Biochemist: The target is SUN domain-containing protein 2-like from Otophysi: MALIHHRADDVGMADYALESFGASVISSTETYKTKYCKVFGISLWCRNHGPETVLQPGVVPGQCWAFRGSQGYLLISLSYPVHITHVTLEHMPVVLSPTAHIRSAPRDFAVYGMMNEKEEGDLLGIFTYDQNGESLQTFKIPDPLSKVYSLCDLRILSNWGHPKHTCVYRFRVHSQPSSR

The starting minibinder is: SLADEVFDEVVKILKDNGYDLEIEKYSNKYSKTYVVIAKLKGSKDDKRVVVYIYHANYDAEEKKILSAFELRIAIDVTEKEAEELGQEELEFF

This is the structural model for those sequences.
């Protein structure tokens, strides 16, 4: 089993965005669909990975939620209202890329906490996923508010250079007991 | 590797069925990818078969994955569509 600081699929914190624990997608940017996907025609070239994929364990290269452009969002209903202290964003390991690039990976992203869909939410932080870093990256909220949130909005602001789409593999939301 | 085995079988099937093949291969320490665009010999139409094969193992000292495999096939696409599909899959990482 992997070491905590080595990160082999274990962050050491509970994930409140995990679908199997009751988290779900409320809304998101429209999923990218290739123009070659056919419903009743012969086609084996459809992408079947909706935004719920981001809330599911297991990063499989090429099997990510994609949206057109470099900006998008994913509004998540957390499995339990929590004091958000960390988030984790994961991409497939770059060494597994056929081109040795991960240009479709998120770059800059913002995280908002919310109690309902109608509020603007509290900005928890703006982070950069480092394309040259570890495949799994955990970010601490710099000045965590004392509030509890039931929703988390992941807003992708840029990608690492892909001109057409952005691809998100896994996102996690954590609550470390530091002042409870 | 699994990608090589599947690729060899795909090439055999296509050649046995009268196709000319254009093949691109991408290979590194941990993964292997083939993009095959096939045109029926002597055909005057713009119909192609495109096949995308990807396999990766990994581990790199317990960072893991250990096997990921993808096979995609499209039939009766144009040459432009086949090229676009192949390129799109190479960029979905």
């Amino acid at each position: 089993m992997a070491l905590i600081h080595h990160r082999a699929d274990d962050v050491g914190m509970a994930d409140y965005a995990l679908e199997s624990f009751g988290a779900s997608v409320i809304s998101s940017t429209e999923t990218y669909k290739t123009k070659y996907c056919k419903v009743f025609g012969i086609s084996l070239w459809c992408r079947n990975h909706g935004p719920e994929t981001v809330l599911q364990p297991g990063v499989v290269p090429g099997q990510c939620w994609a949206f057109r452009g470099s900006q998008g969002y994913l509004l998540i209903s957390l499995s339990y209202p929590v004091h958000i202290t960390h988030v984790t964003l994961e991409h497939m390991p770059v060494v597994l890329s056929p081109t040795a690039h991960i240009r479709s990976a998120p770059r800059d992203f913002a995280v908002y906490g919310m109690m309902n869909e109608k509020e603007e939410g509290d900005l928890l932080g703006i982070f950069t996923y480092d394309q040259n870093g570890e495949s799994l990256q955990t970010f601490k909220i710099p000045d965590p508010l004392s509030k509890v949130y039931s929703l988390c909005d992941l807003r992708i602001l840029s990608n690492w250079g892909h001109p057409k789409h952005t691809c998100v593999y896994r996102f996690r939301v954590h609550s470390q007991p530091s002042s409870r | 590797s699994l990608a090589d085995e599947v690729f060899d079988e795909v090439v055999k099937i296509l050649k046995d069925n009268g196709y000319d093949l254009e093949i691109e291969k991408y290979s590194n320490k941990y993964s292997k990818t083939y993009v095959v665009i096939a045109k029926l010999k002597g055909s005057k139409d713009d119909k192609r078969v495109v096949v995308y094969i990807y396999h990766a193992n990994y581990d790199a000292e317990e960072k893991k994955i250990l096997s990921a495999f993808e096979l995609r096939i499209a039939i009766d696409v144009t040459e432009k569509e086949a090229e676009e599909l192949g390129q799109e899959e190479l960029e979905f990482f």

Where do they meet?

Structural biologist: The binder's sheet, loops and second helix cover a loop-rich target surface including Y36, W45, P61 and P98, plus helical V95 and L96. All structures and outcomes here are computed predictions, unverified by measurement. Each step is compared with the reference, the best design so far.

Biochemist: Which way would E61R+F93L move binding?

Structural biologist: Downward, as predicted. At the binder's tip, L93 keeps target P61, M92 and P98 but loses the ring's contact with G62 and S97. Loop position 61 has no steady contact either way, and neither substitution can be singled out.

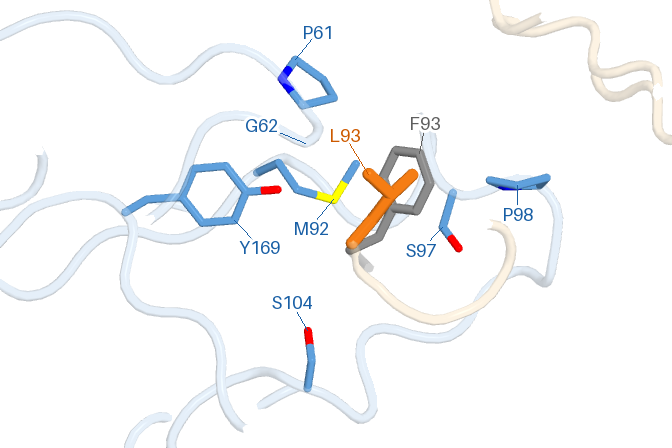
F93L near target P61, M92 and P98, with the old side chain gray, the new orange and target residues blue. Here and below, any dashes link polar atoms that lie close in one sampled model; the discussion ignores those that don't recur across predictions.

Biochemist: Does L85E+F92M improve binding, or is it a liability?

Structural biologist: It's a severe predicted liability, leaving no reliable pose. Helical L85 normally lies against target Y36 and W45, and tail residue F92 against Y32, R47, A66 and H165. Placing a charge among aromatics may hurt, as may losing the phenyl ring.

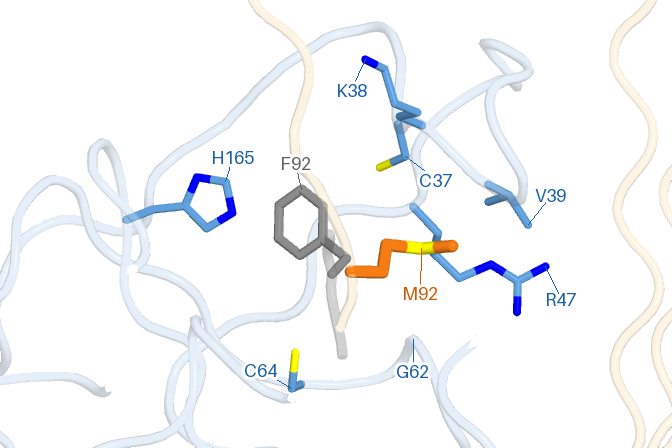
F92M near target R47, G62 and H165.

Biochemist: For Y54A+E81D, what is the direction of any change?

Structural biologist: Downward: predicted binding deteriorates. Alanine gives up strand residue Y54's packing on target P61 and P98 and its hydrogen bond to L96's backbone. That probably outweighs helical D81's new salt bridge to target K35 and hydrogen bond to Y36.

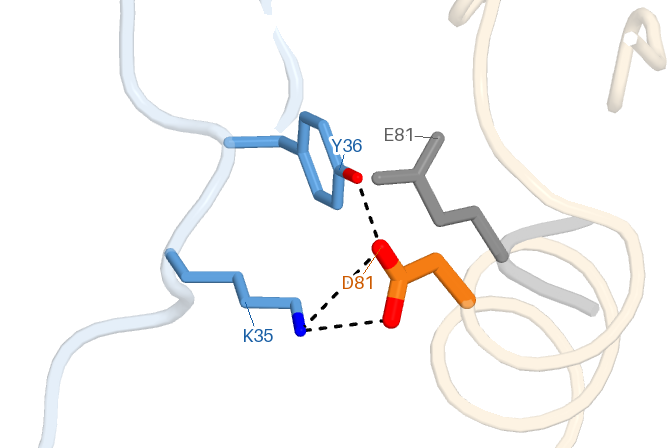
E81D beside target K35 and Y36.

Biochemist: Does L90N+F93V weaken the interaction?

Structural biologist: Yes, greatly in the model, which finds no dependable placement. Helical L90 and terminal F93 both cover target P98 in the reference; a polar amide and a short branch may cover it poorly.

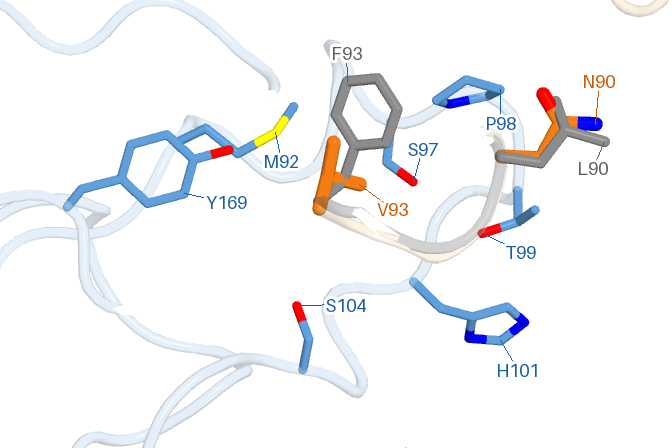
F93V and L90N near target M92, P98 and T99.

Biochemist: Where would S31M+R72L take binding?

Structural biologist: Upward, by prediction. Both lie in strands. M31 trades serine's hydrogen bond to the target L96 backbone for packing across L96 and P98. L72 keeps target W45, giving up a bond to C46's backbone but removing a positive charge near R47. Either could help, and the pair becomes the reference.

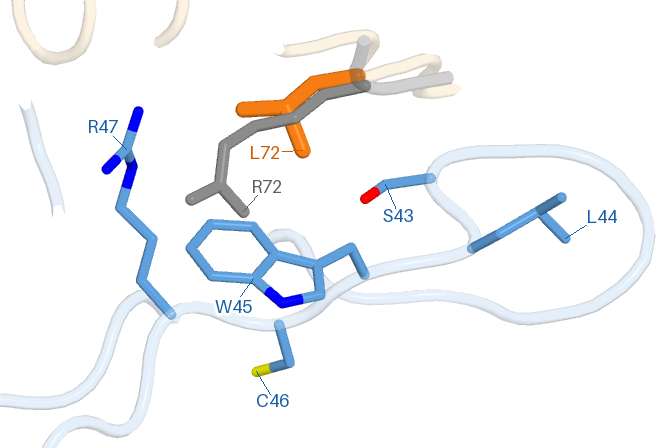
R72L beside target W45, C46 and R47.

Biochemist: Is M31I+F92W an improvement or a liability?

Structural biologist: Neither; it's predicted to be neutral, so the reference stays. I31 still touches target L96 and P98. W92 retains most of phenylalanine's neighbors, losing target R47 but hydrogen bonding to G62's backbone. Similar chemistry seems tolerated.

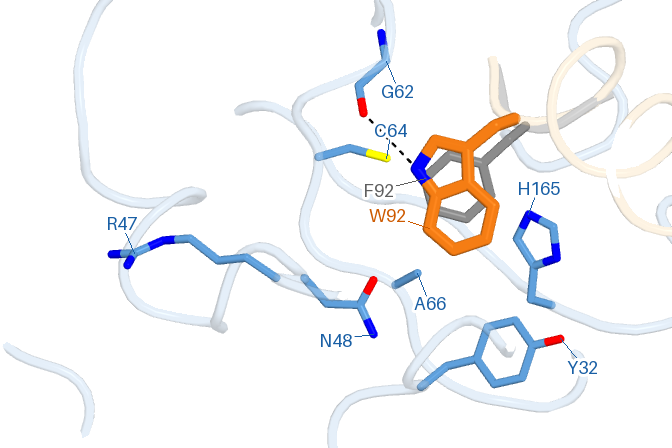
F92W among target Y32, G62 and H165.

Biochemist: Any directional change for L72H+F93V?

Structural biologist: None to speak of is predicted, and neither is kept. H72 still meets target W45. V93 retains only M92 packing and a backbone bond to H91. The ring thus seems dispensable here, casting suspicion on L90N earlier, though the background differs.

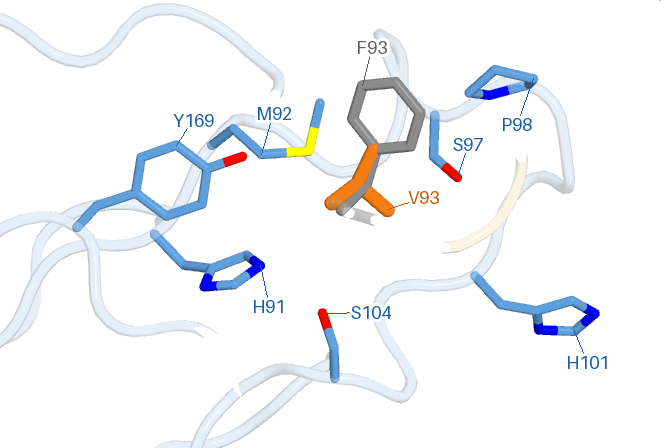
F93V near target H91, M92 and P98.

Biochemist: Does A74L+E91S weaken the interaction?

Structural biologist: Yes, in the prediction. Strand position 74 goes from no steady contact to grazing target Y36. Helical position 91 goes from glancing contacts to packing on target H162 and a backbone bond to S104. These gains don't explain the decline.

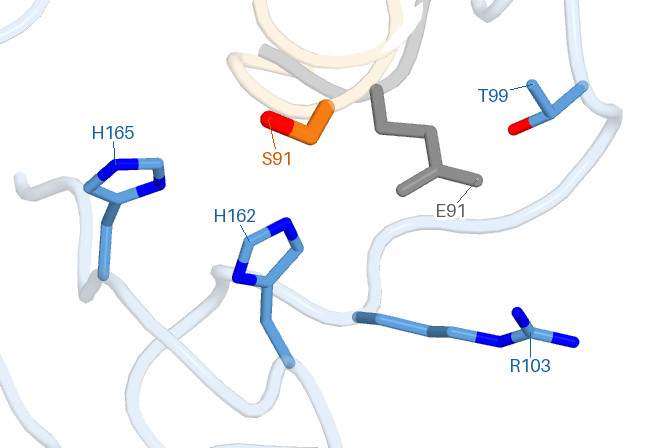
E91S near target R103 and H162.

Biochemist: In what direction would Y58L+E84G move binding?

Structural biologist: Sharply downward in the model, with no trustworthy pose. The reference's loop residue Y58 spans target P93, V95 and L96, which leucine may not manage. E84 has no steady contact there, but glycine could loosen its helix.

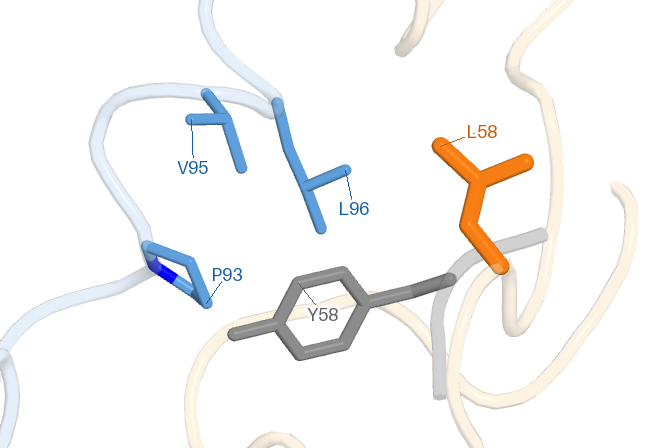
Y58L laid onto the reference's pose, beside target P93, V95 and L96.

Biochemist: Does I75L+E88I help or hurt?

Structural biologist: It's a predicted liability. Strand residue L75 newly reaches target F40, but helical I88 exchanges glutamate's packing and hydrogen bond with target Y32 for contact with Y36. Binder I65 also leaves target P61, P93 and L96. Either loss could matter.

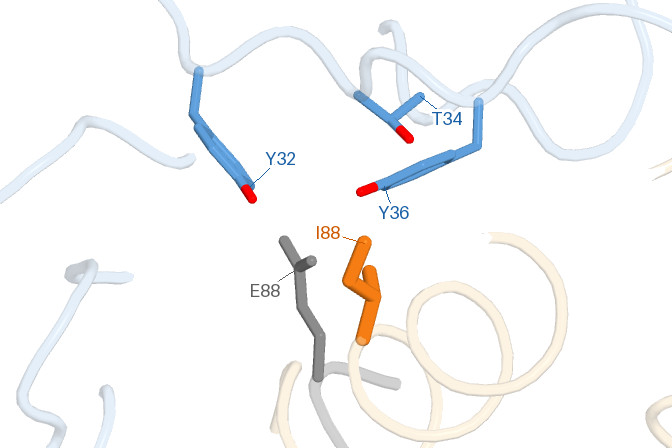
E88I near target Y32, T34 and Y36.

Biochemist: For E81Q+L90Y, which direction?

Structural biologist: Downward: computed binding deteriorates greatly. Q81 keeps target Y36, and Y90 adds T99 to leucine's P98 contact, while binder E88 loses its packing on target Y32. Tyrosine may be too bulky or polar, but the contacts hardly account for such a drop.

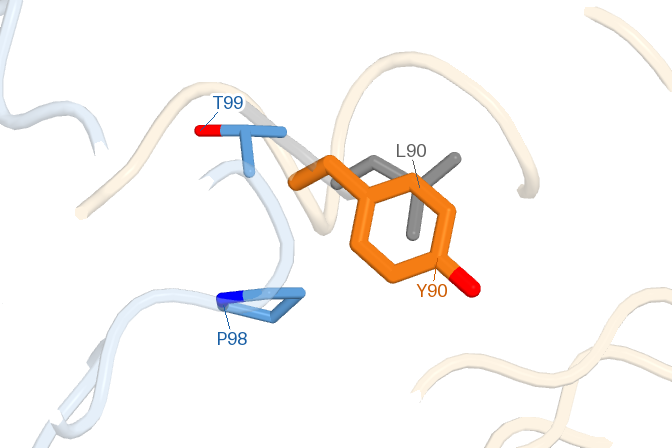
L90Y beside target P98 and T99.

Biochemist: Does I73D+E88W weaken the interaction?

Structural biologist: Yes, it's expected to. Strand position 73 brushes target I42 before and K38 through G41 after. W88 packs on target Y32 and H165 but loses the Y32 hydrogen bond. Binder I65 again disengages, with L66 partly replacing it. That recurring pattern suggests glutamate suits position 88, though neither step isolates it.

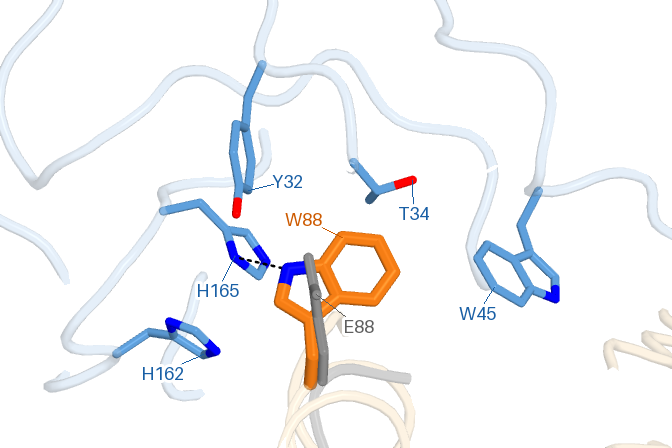
E88W among target Y32, T34 and H165.

Biochemist: Which way would V49I+Q87K move binding?

Structural biologist: Upward, the model says, making this the new reference. Neither strand position 49 nor helical position 87 steadily touches the target, before or after. The gain may come from within the binder; the contacts don't explain it.

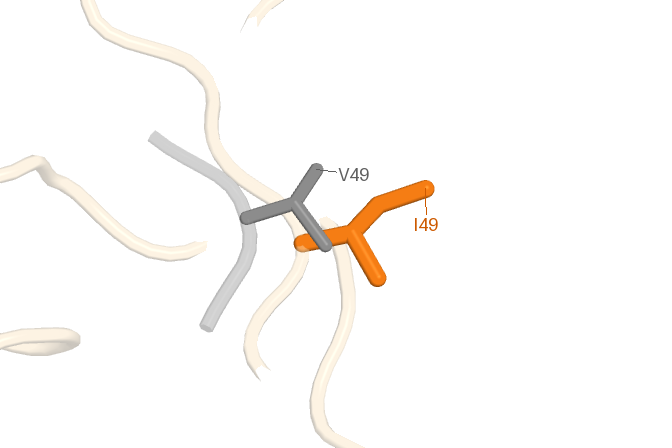
V49I, with no target residue close enough to draw.

Biochemist: Is Y30L+Y58I a gain or a liability?

Structural biologist: A liability, by prediction. Loop residue L30 preserves tyrosine's contacts with target V95 and L96, but I58 only skims P61 and L96. Binder K63 also loses its salt bridge to target E134, and binder I65 some packing. As with leucine, position 58 seems to miss its broad ring.

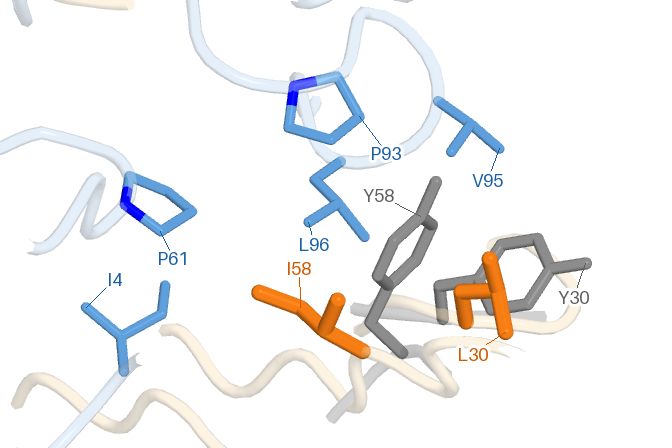
Y58I and Y30L near target P93, V95 and L96.

Biochemist: What direction does M31G+I49V take?

Structural biologist: Downward: modelled binding deteriorates. Glycine abandons methionine's packing on target L96 and P98, and binder A56 loses L96 too. Lost nonpolar cover is a plausible cause, but restoring valine at 49, still away from the target, may contribute.

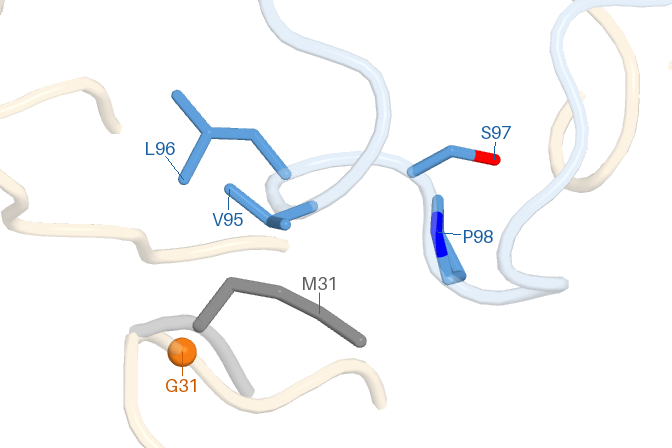
M31G beside target L96 and P98.

Biochemist: Does Y26F+G86R weaken the interaction?

Structural biologist: Yes, it's predicted to. Strand residue F26 packs on target P98 as tyrosine does, and helical position 86 has no steady contact either way. Binder E91 swaps a hydrogen bond to target H162 for a salt bridge with R103. The cause is unclear.

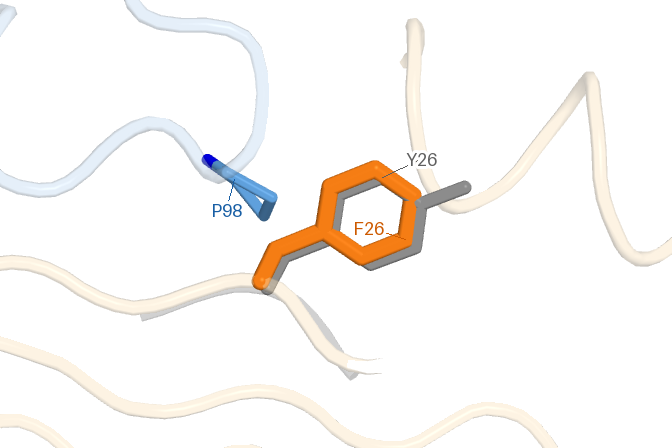
Y26F beside target P98.

Biochemist: Which design comes out best?

Structural biologist: The one carrying S31M+V49I+R72L+Q87K, predicted to be far better than the start, with a confident interface: SLADEVFDEVVKILKDNGYDLEIEKYSNKYMKTYVVIAKLKGSKDDKRIVVYIYHANYDAEEKKILSAFELLIAIDVTEKEAEELGKEELEFF

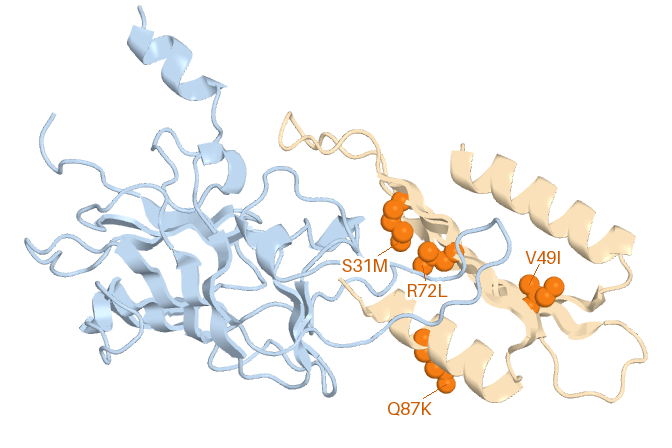
The final complex, with the target pale blue, the binder pale orange and side chains differing from the start as orange spheres.

Biochemist: So what does this target want from a binder?

Structural biologist: Substitutions come in pairs, so individual preferences are inferences. The predictions favor broad nonpolar cover over target P61, P93, V95, L96 and P98, from binder tyrosines at 54 and 58, methionine or isoleucine at 31, and leucine at 90, supported by Y26, Y30 and I65. Around target W45, they favor binder L85 and an uncharged residue at 72, avoiding a positive charge near target R47. Binder 92 suits an aromatic ring, and 88 a glutamate that bonds to target Y32, while 93 can tolerate something smaller. Avoid stripping the side chains at 31 or 54, shrinking 58, charging 85, or putting asparagine or tyrosine at 90.